The starting design was an antibody Fv set against a DUF2200 domain-containing protein from Agarivorans. Every structure and binding outcome below is a computational estimate, and none has been measured.

Target: MKSTQEQDDQIANMVFSKIYPLYLTKVEKKARTSNELNQVISWLTGYSEAVLQKHINGSATFEAFFADATINPNAKLITGKICGYKVEEIDNPITQQVRYLDKLVDELAKGHELKKILRSA

Starting design: VH: EVKLVESGGGLVQPGGSRKLSCAASGFLMSLLLIAWVRQAPGKGPEWVAFIVTFIDLDYYADTVTGRFTISRENAKNTLYLEMSSLRSEDTAMYYCAREVITEDTSYGMEYWGQGTSVTVSS VL: DVVMTQTPLSLPVSLGDQASISCRSSQSLMGSGGGNYLHWYLQKPGQSPKLLIYKSPYRASGVPDRFSGSGSGTDFTLKISRVEAEDLGVYFCSQSLGLPITFGGGTKLEIK

Numbering runs sequentially along each chain. The heavy-chain CDR-H2 loop lay across a mostly helical surface, with V52, F54, I55 and L57 covering a patch that included target M14, L22 and Y23. CDR-H1 reached target Q7 and Q10, CDR-H3 hydrogen-bonded to target K18, and the light chain touched target T25 and N57.

### Trial 1: Heavy-chain Y107K

Heavy-chain Y107, in CDR-H3, only grazed target K18 and L22. With Y107K introduced, predicted affinity held steady, and the starting design remained the running best. The lysine found no lasting partner, suggesting that the ring had contributed little in this pose.

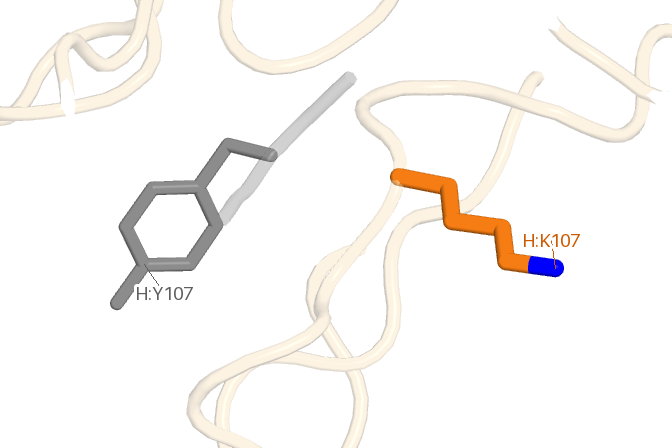
Heavy-chain Y107K, with the old side chain in gray overlaid on the new in orange; target residues, blue in these close-ups, are too distant to appear. In every panel, a dashed line is a polar contact in that particular model; a bond that most other predictions lack is treated as absent in the text.

### Trial 2: Heavy-chain I101L

Heavy-chain I101, also in CDR-H3, brushed target K18 and I19. The I101L variant was a stronger predicted binder and became the running best.

Leucine settled against both residues, and its backbone hydrogen-bonded to that of target V15. Heavy-chain V100 gained a backbone bond to target K18 and heavy-chain L33 reached target L22, although heavy-chain S30 lost its bond to target Q7. Moving the branch one carbon away from the backbone probably let the loop sit closer.

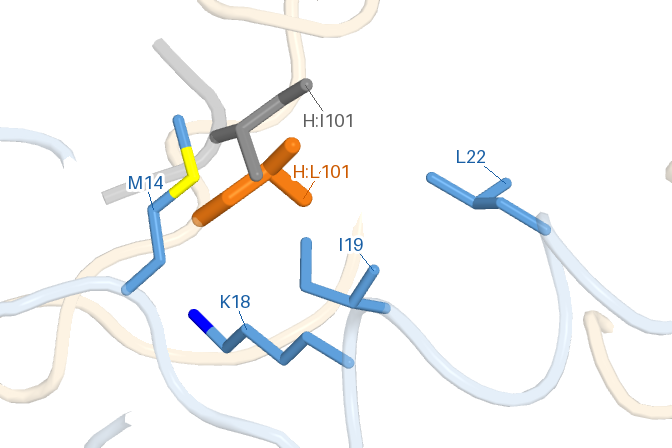
Heavy-chain I101L beside target M14, K18, I19 and L22.

### Trial 3: Heavy-chain I55V, D56I, T102R; light-chain S32Y

Heavy-chain I55 rested on target L22 and Y23 with a backbone bond to K26, and heavy-chain T102 met target N13, M14 and K18. Heavy-chain D56 skimmed target K26 and C83, as light-chain S32 did target N57.

Versus the running best, the variant was predicted to bind far more weakly and was dropped. No reliable pose emerged. Shortening a buried side chain while enlarging others may have spoiled the fit, but no single mutation can be blamed.

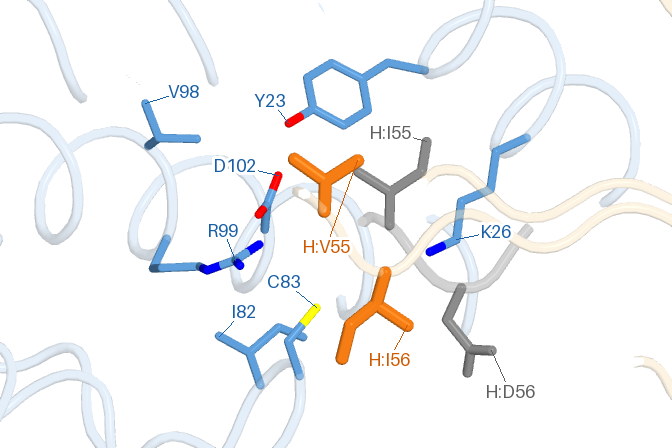
Heavy-chain I55V and D56I near target Y23, K26, C83 and D102.

### Trial 4: Heavy-chain L33W, L101V; light-chain S32D, L99I

Heavy-chain L33 touched target L22, while heavy-chain L101 held target V15, K18 and I19. Light-chain S32 lay at the fringe by target N57, and light-chain L99 leaned on target T25.

This variant performed far worse than the running best in the prediction, which could not place it with confidence. Valine restored branching next to the backbone and tryptophan added considerable bulk, so either might have contributed.

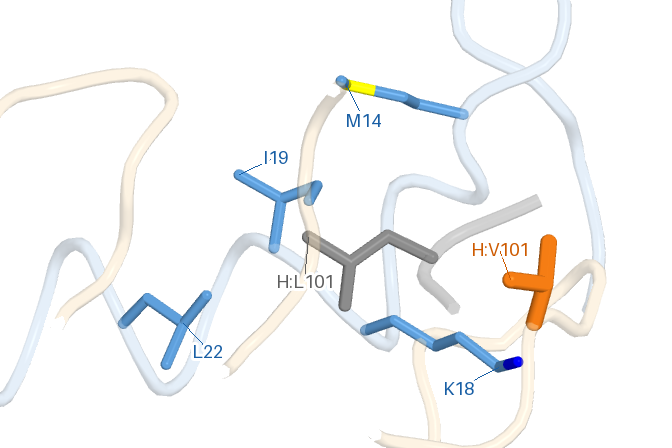
Heavy-chain L101V, laid onto the earlier pose, with target M14, K18, I19 and L22.

### Trial 5: Heavy-chain D58S, L101N; light-chain G33T, L99Q

Heavy-chain D58 made a backbone hydrogen bond to target K29, and light-chain G33 grazed target N57. The leucines, heavy-chain L101 and light-chain L99, lay against target K18/I19 and T25 respectively.

Computed affinity was far lower than that of the running best, and the pose was uncertain. Replacing two contacting leucines with polar amides plausibly cost hydrophobic burial, though neither was tested alone.

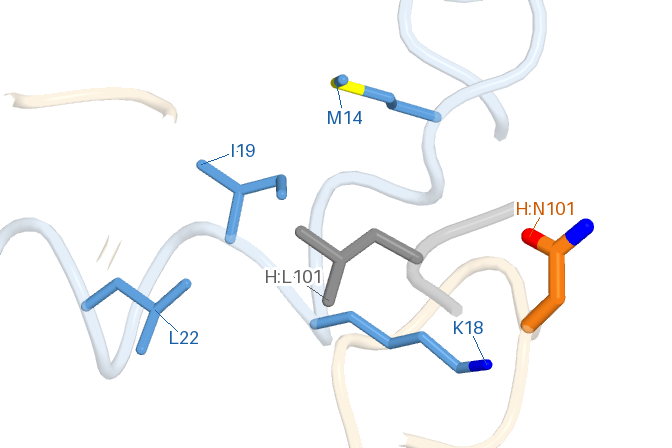
Heavy-chain L101N, laid onto the earlier pose, near target K18 and I19.

### Trial 6: Heavy-chain T102F

Heavy-chain T102 sat against target N13 and M14, with a backbone bond to K18. With T102F, recognition was expected to continue essentially unaltered, so threonine stayed.

The ring covered target Q10 and M14, and heavy-chain E99 gained a salt bridge to target K18. However, heavy-chain L101 lost its backbone bond to target V15, and heavy-chain L33 left target L22. Gains and losses apparently cancelled.

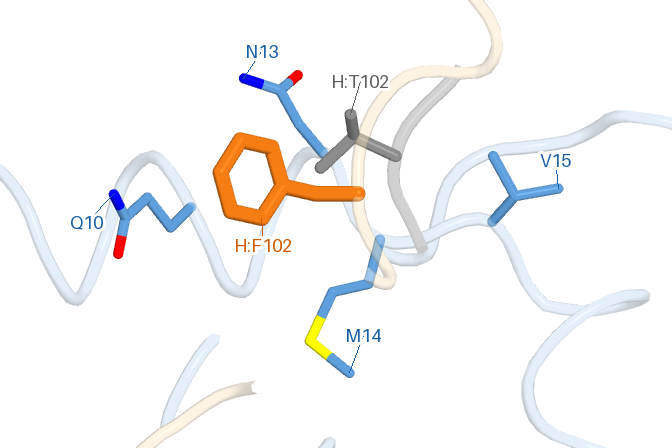
Heavy-chain T102F with target Q10, N13, M14 and V15.

### Trial 7: Heavy-chain V52M

Heavy-chain V52 pressed against target L22. With V52M introduced, modelled affinity fell sharply, and valine was kept. No dependable pose was found. Methionine is hydrophobic too, so its extra length was the likelier problem where CDR-H2 approaches the helix closely.

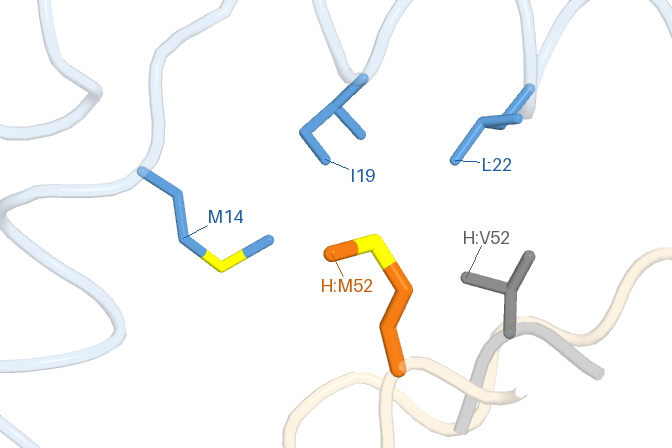
Heavy-chain V52M with target M14, I19 and L22.

### Trial 8: Heavy-chain V52N, F54L, E99D, Y107L

In the heavy chain, V52 touched target L22, and F54 covered target M14 and I19 with a backbone bond to R99. Heavy-chain Y107 now rested on target K18, which heavy-chain E99 only brushed.

The variant was a far weaker predicted binder than the running best and had no convincing pose. Putting an amide beside a target leucine and removing two rings could each have hurt, but their effects cannot be separated.

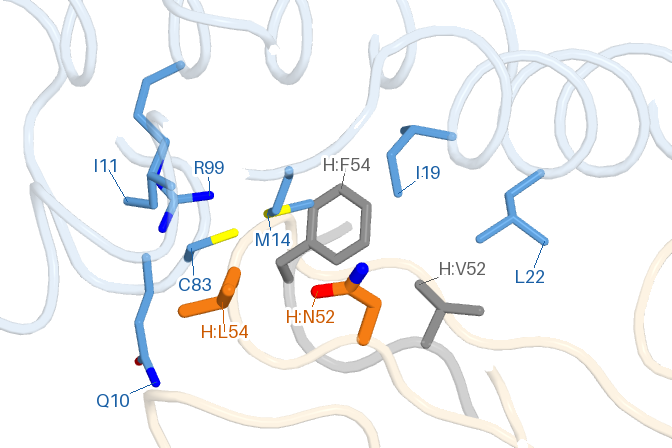
Heavy-chain F54L and V52N near target M14, I19, L22 and R99.

### Trial 9: Heavy-chain L28I

Heavy-chain L28, in CDR-H1, made only glancing contact with target E6. The variant and the running best were predicted to bind about the same, and leucine stayed. Isoleucine was just as peripheral, which probably explains the tolerance, although heavy-chain L33 slipped off target L22.

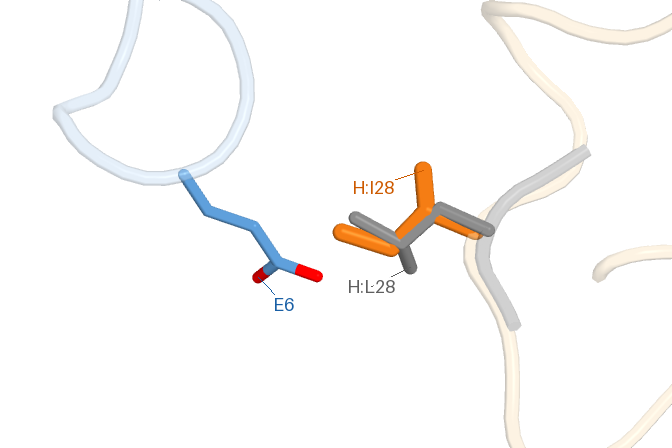
Heavy-chain L28I beside target E6.

### Trial 10: Heavy-chain D58P

Heavy-chain D58 hydrogen-bonded through its backbone to target K29. In the model, D58P performed far worse than the running best and yielded no trustworthy pose. Proline restricts backbone angles and lacks an amide hydrogen, so it may have distorted the strand leaving CDR-H2. Losing the negative charge near target lysines could also have mattered.

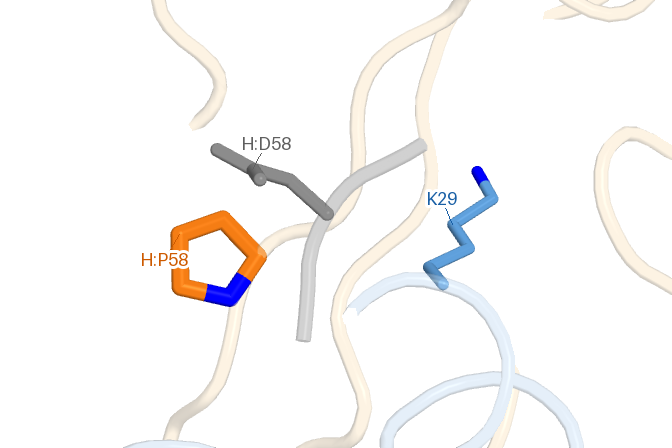
Heavy-chain D58P beside target K29.

### Trial 11: Heavy-chain T53V, I55T, Y107F; light-chain L99M

Heavy-chain T53 skimmed target C83, I55 of the same chain met target L22, Y23 and K26, and heavy-chain Y107 lay against target K18. Light-chain L99 touched target T25.

Predicted affinity was far below that of the running best, with no settled pose. A small polar threonine seems ill suited to target L22 and Y23, but the other mutations remain suspects.

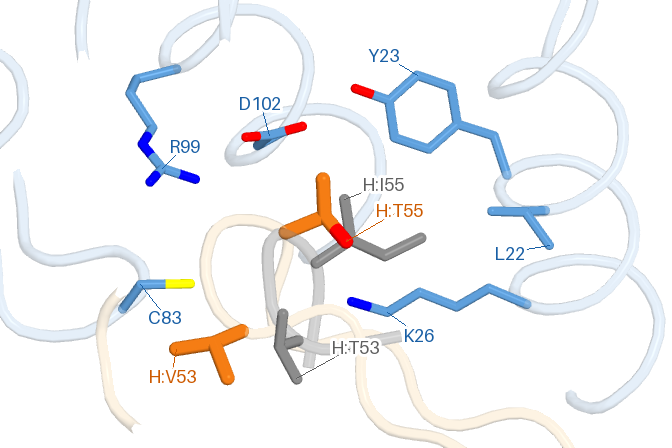
Heavy-chain I55T and T53V near target L22, Y23, K26 and C83.

### Trial 12: Heavy-chain L33T, I55L, E103I; light-chain G33D

Heavy-chain L33 and I55 shared target L22, with the latter also meeting Y23 and K26. Heavy-chain E103 grazed target N13 and V15, and light-chain G33 grazed target N57. Recognition was expected to deteriorate with these mutations, and none was kept.

The pose shifted. Heavy-chain L55 preserved the old contacts and heavy-chain I103 reached target I19, while light-chain D33 brushed target K18. However, heavy-chain T33 had no steady partner, and heavy-chain V100 lost its backbone bond to target K18. The new contacts apparently did not repay the rearrangement.

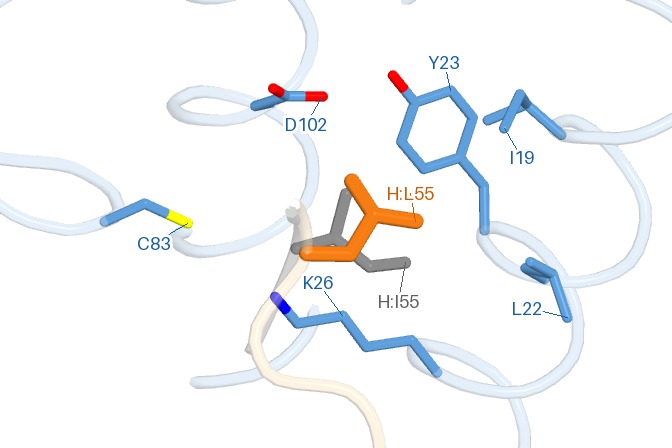
Heavy-chain I55L near target L22, Y23 and K26.

### Trial 13: Heavy-chain L31Y, V52A; light-chain S32G, G34N

Heavy-chain L31 lay among target Q7, Q10, I11 and M14, and heavy-chain V52 touched target L22. Light-chain S32 brushed target N57, while light-chain G34 had no steady contact. With these mutations introduced, predicted affinity rose, and all four entered the running best.

Heavy-chain Y31 covered target Q7, I11 and M14. Heavy-chain A52 only skimmed target L22, which light-chain L99 now reached instead of T25. Light-chain G32 remained marginal, but light-chain N34 met target N57 and hydrogen-bonded to the backbone of target G58. That new bond and a roomier fit around target L22 may both have helped, though the credit belongs to the set.

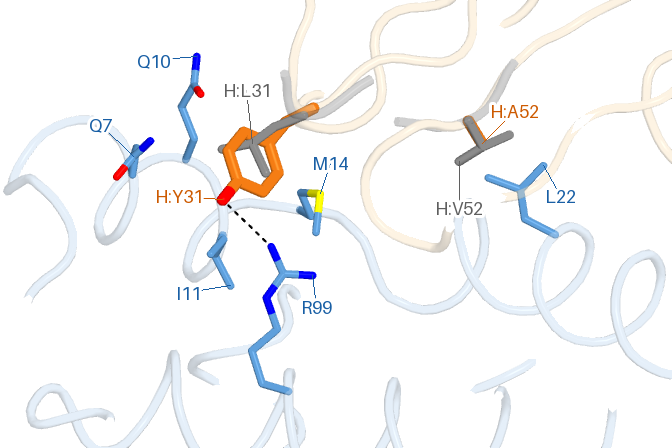
Heavy-chain L31Y and V52A near target Q7, I11, M14 and L22.

### Trial 14: Heavy-chain I55Y, D104T, Y107W; light-chain G32L

Heavy-chain I55 held target L22, Y23 and K26, while heavy-chain D104 and Y107 touched target S59 and K18 respectively. Light-chain G32 grazed target N57. The variant was a weaker predicted binder than the running best and was set aside.

Heavy-chain Y55 added target I19, and light-chain L32 gained packing and a backbone bond with target N57. Heavy-chain W107 kept target K18, while heavy-chain T104 loosened from target S59. Meanwhile, heavy-chain F54 lost target I19 and L22, and light-chain L99 also left L22. The added bulk may have displaced better-fitting neighbours.

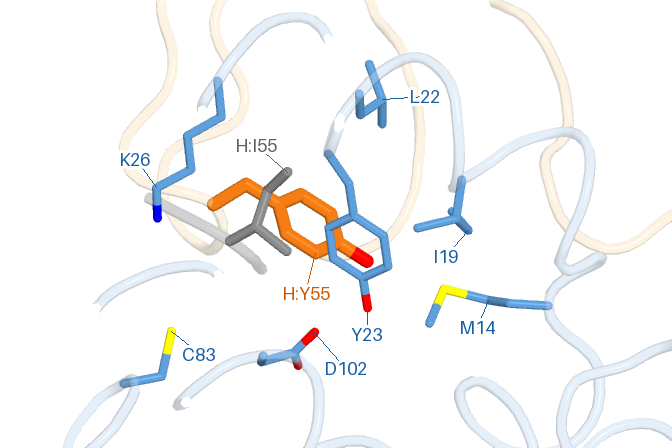
Heavy-chain I55Y near target I19, L22, Y23 and K26.

### Trial 15: Heavy-chain F54I

Heavy-chain F54 spanned target M14, I19 and L22, with a backbone bond to R99. Versus the running best, F54I was predicted to bind more weakly, so phenylalanine stayed. Isoleucine kept target M14 and the bond but lost I19 and L22, suggesting that the ring's reach mattered beyond hydrophobicity alone.

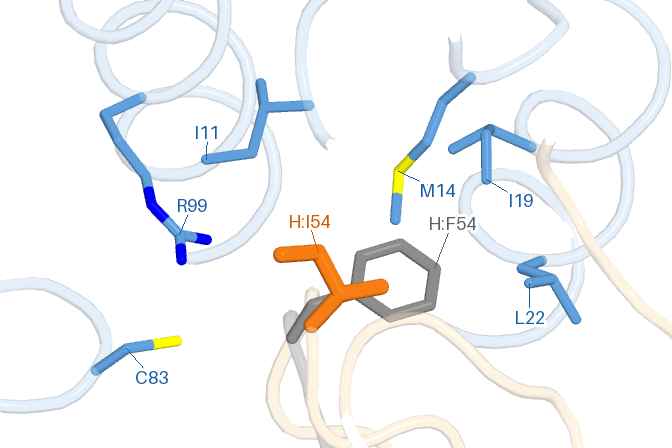
Heavy-chain F54I near target M14, I19, L22 and R99.

### Trial 16: Heavy-chain S30Y

Heavy-chain S30, in CDR-H1, by now had no steady target contact. The S30Y variant was computed to perform far better than the running best and replaced it.

Tyrosine nestled against target Q7 and Y85. Heavy-chain Y31 gained a backbone bond to target Q10 and contact with R99, and heavy-chain I55 reached target D102, although heavy-chain V100 lost its bond to target K18. The ring probably filled unused space at the rim and helped seat its neighbours.

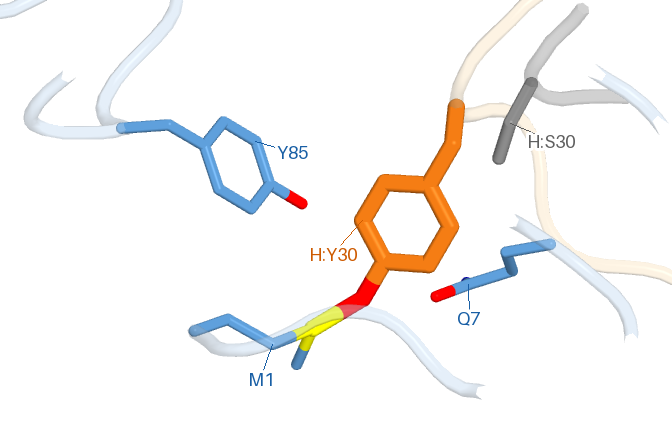
Heavy-chain S30Y with target M1, Q7 and Y85.

### The final design

The overall best carried heavy-chain S30Y, L31Y, V52A and I101L with light-chain S32G and G34N. It was predicted to bind far better than the start, through a confidently modelled interface.

Final design: VH: EVKLVESGGGLVQPGGSRKLSCAASGFLMYYLLIAWVRQAPGKGPEWVAFIATFIDLDYYADTVTGRFTISRENAKNTLYLEMSSLRSEDTAMYYCAREVLTEDTSYGMEYWGQGTSVTVSS VL: DVVMTQTPLSLPVSLGDQASISCRSSQSLMGGGNGNYLHWYLQKPGQSPKLLIYKSPYRASGVPDRFSGSGSGTDFTLKISRVEAEDLGVYFCSQSLGLPITFGGGTKLEIK

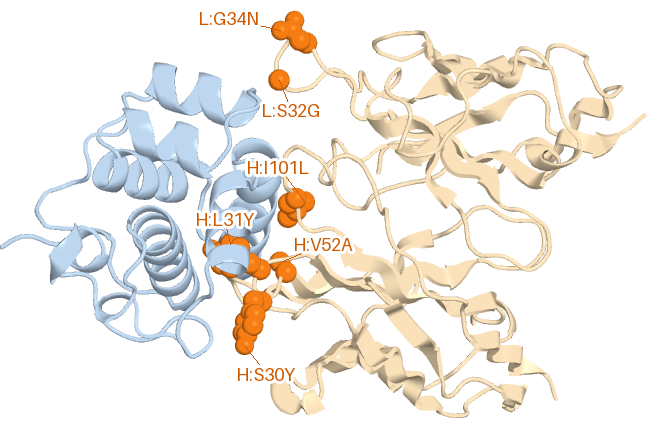
The final complex, with the target pale blue, the binder pale orange and the mutated side chains as orange spheres.

### What this target wants

The predictions favor close hydrophobic coverage of target M14, I19, L22 and Y23. In the heavy chain, that means an aromatic ring at 54, aliphatic side chains at 55 and 57, and leucine at 101, whose backbone pairs with target V15. Tyrosine at heavy-chain 30 extends the interface to target Q7 and Y85. Tyrosine at heavy-chain 31, alanine at heavy-chain 52 and asparagine at light-chain 34 look compatible, but were tested only together. Light-chain L99 completes the cover over target L22.

The predictions argue against a long side chain at heavy-chain 52, proline at heavy-chain 58 and loss of the ring at heavy-chain 54. More tentatively, they discourage small or polar residues at heavy-chain 55 and 101. Extra contacts appear worthwhile only when the existing hydrophobic core stays seated.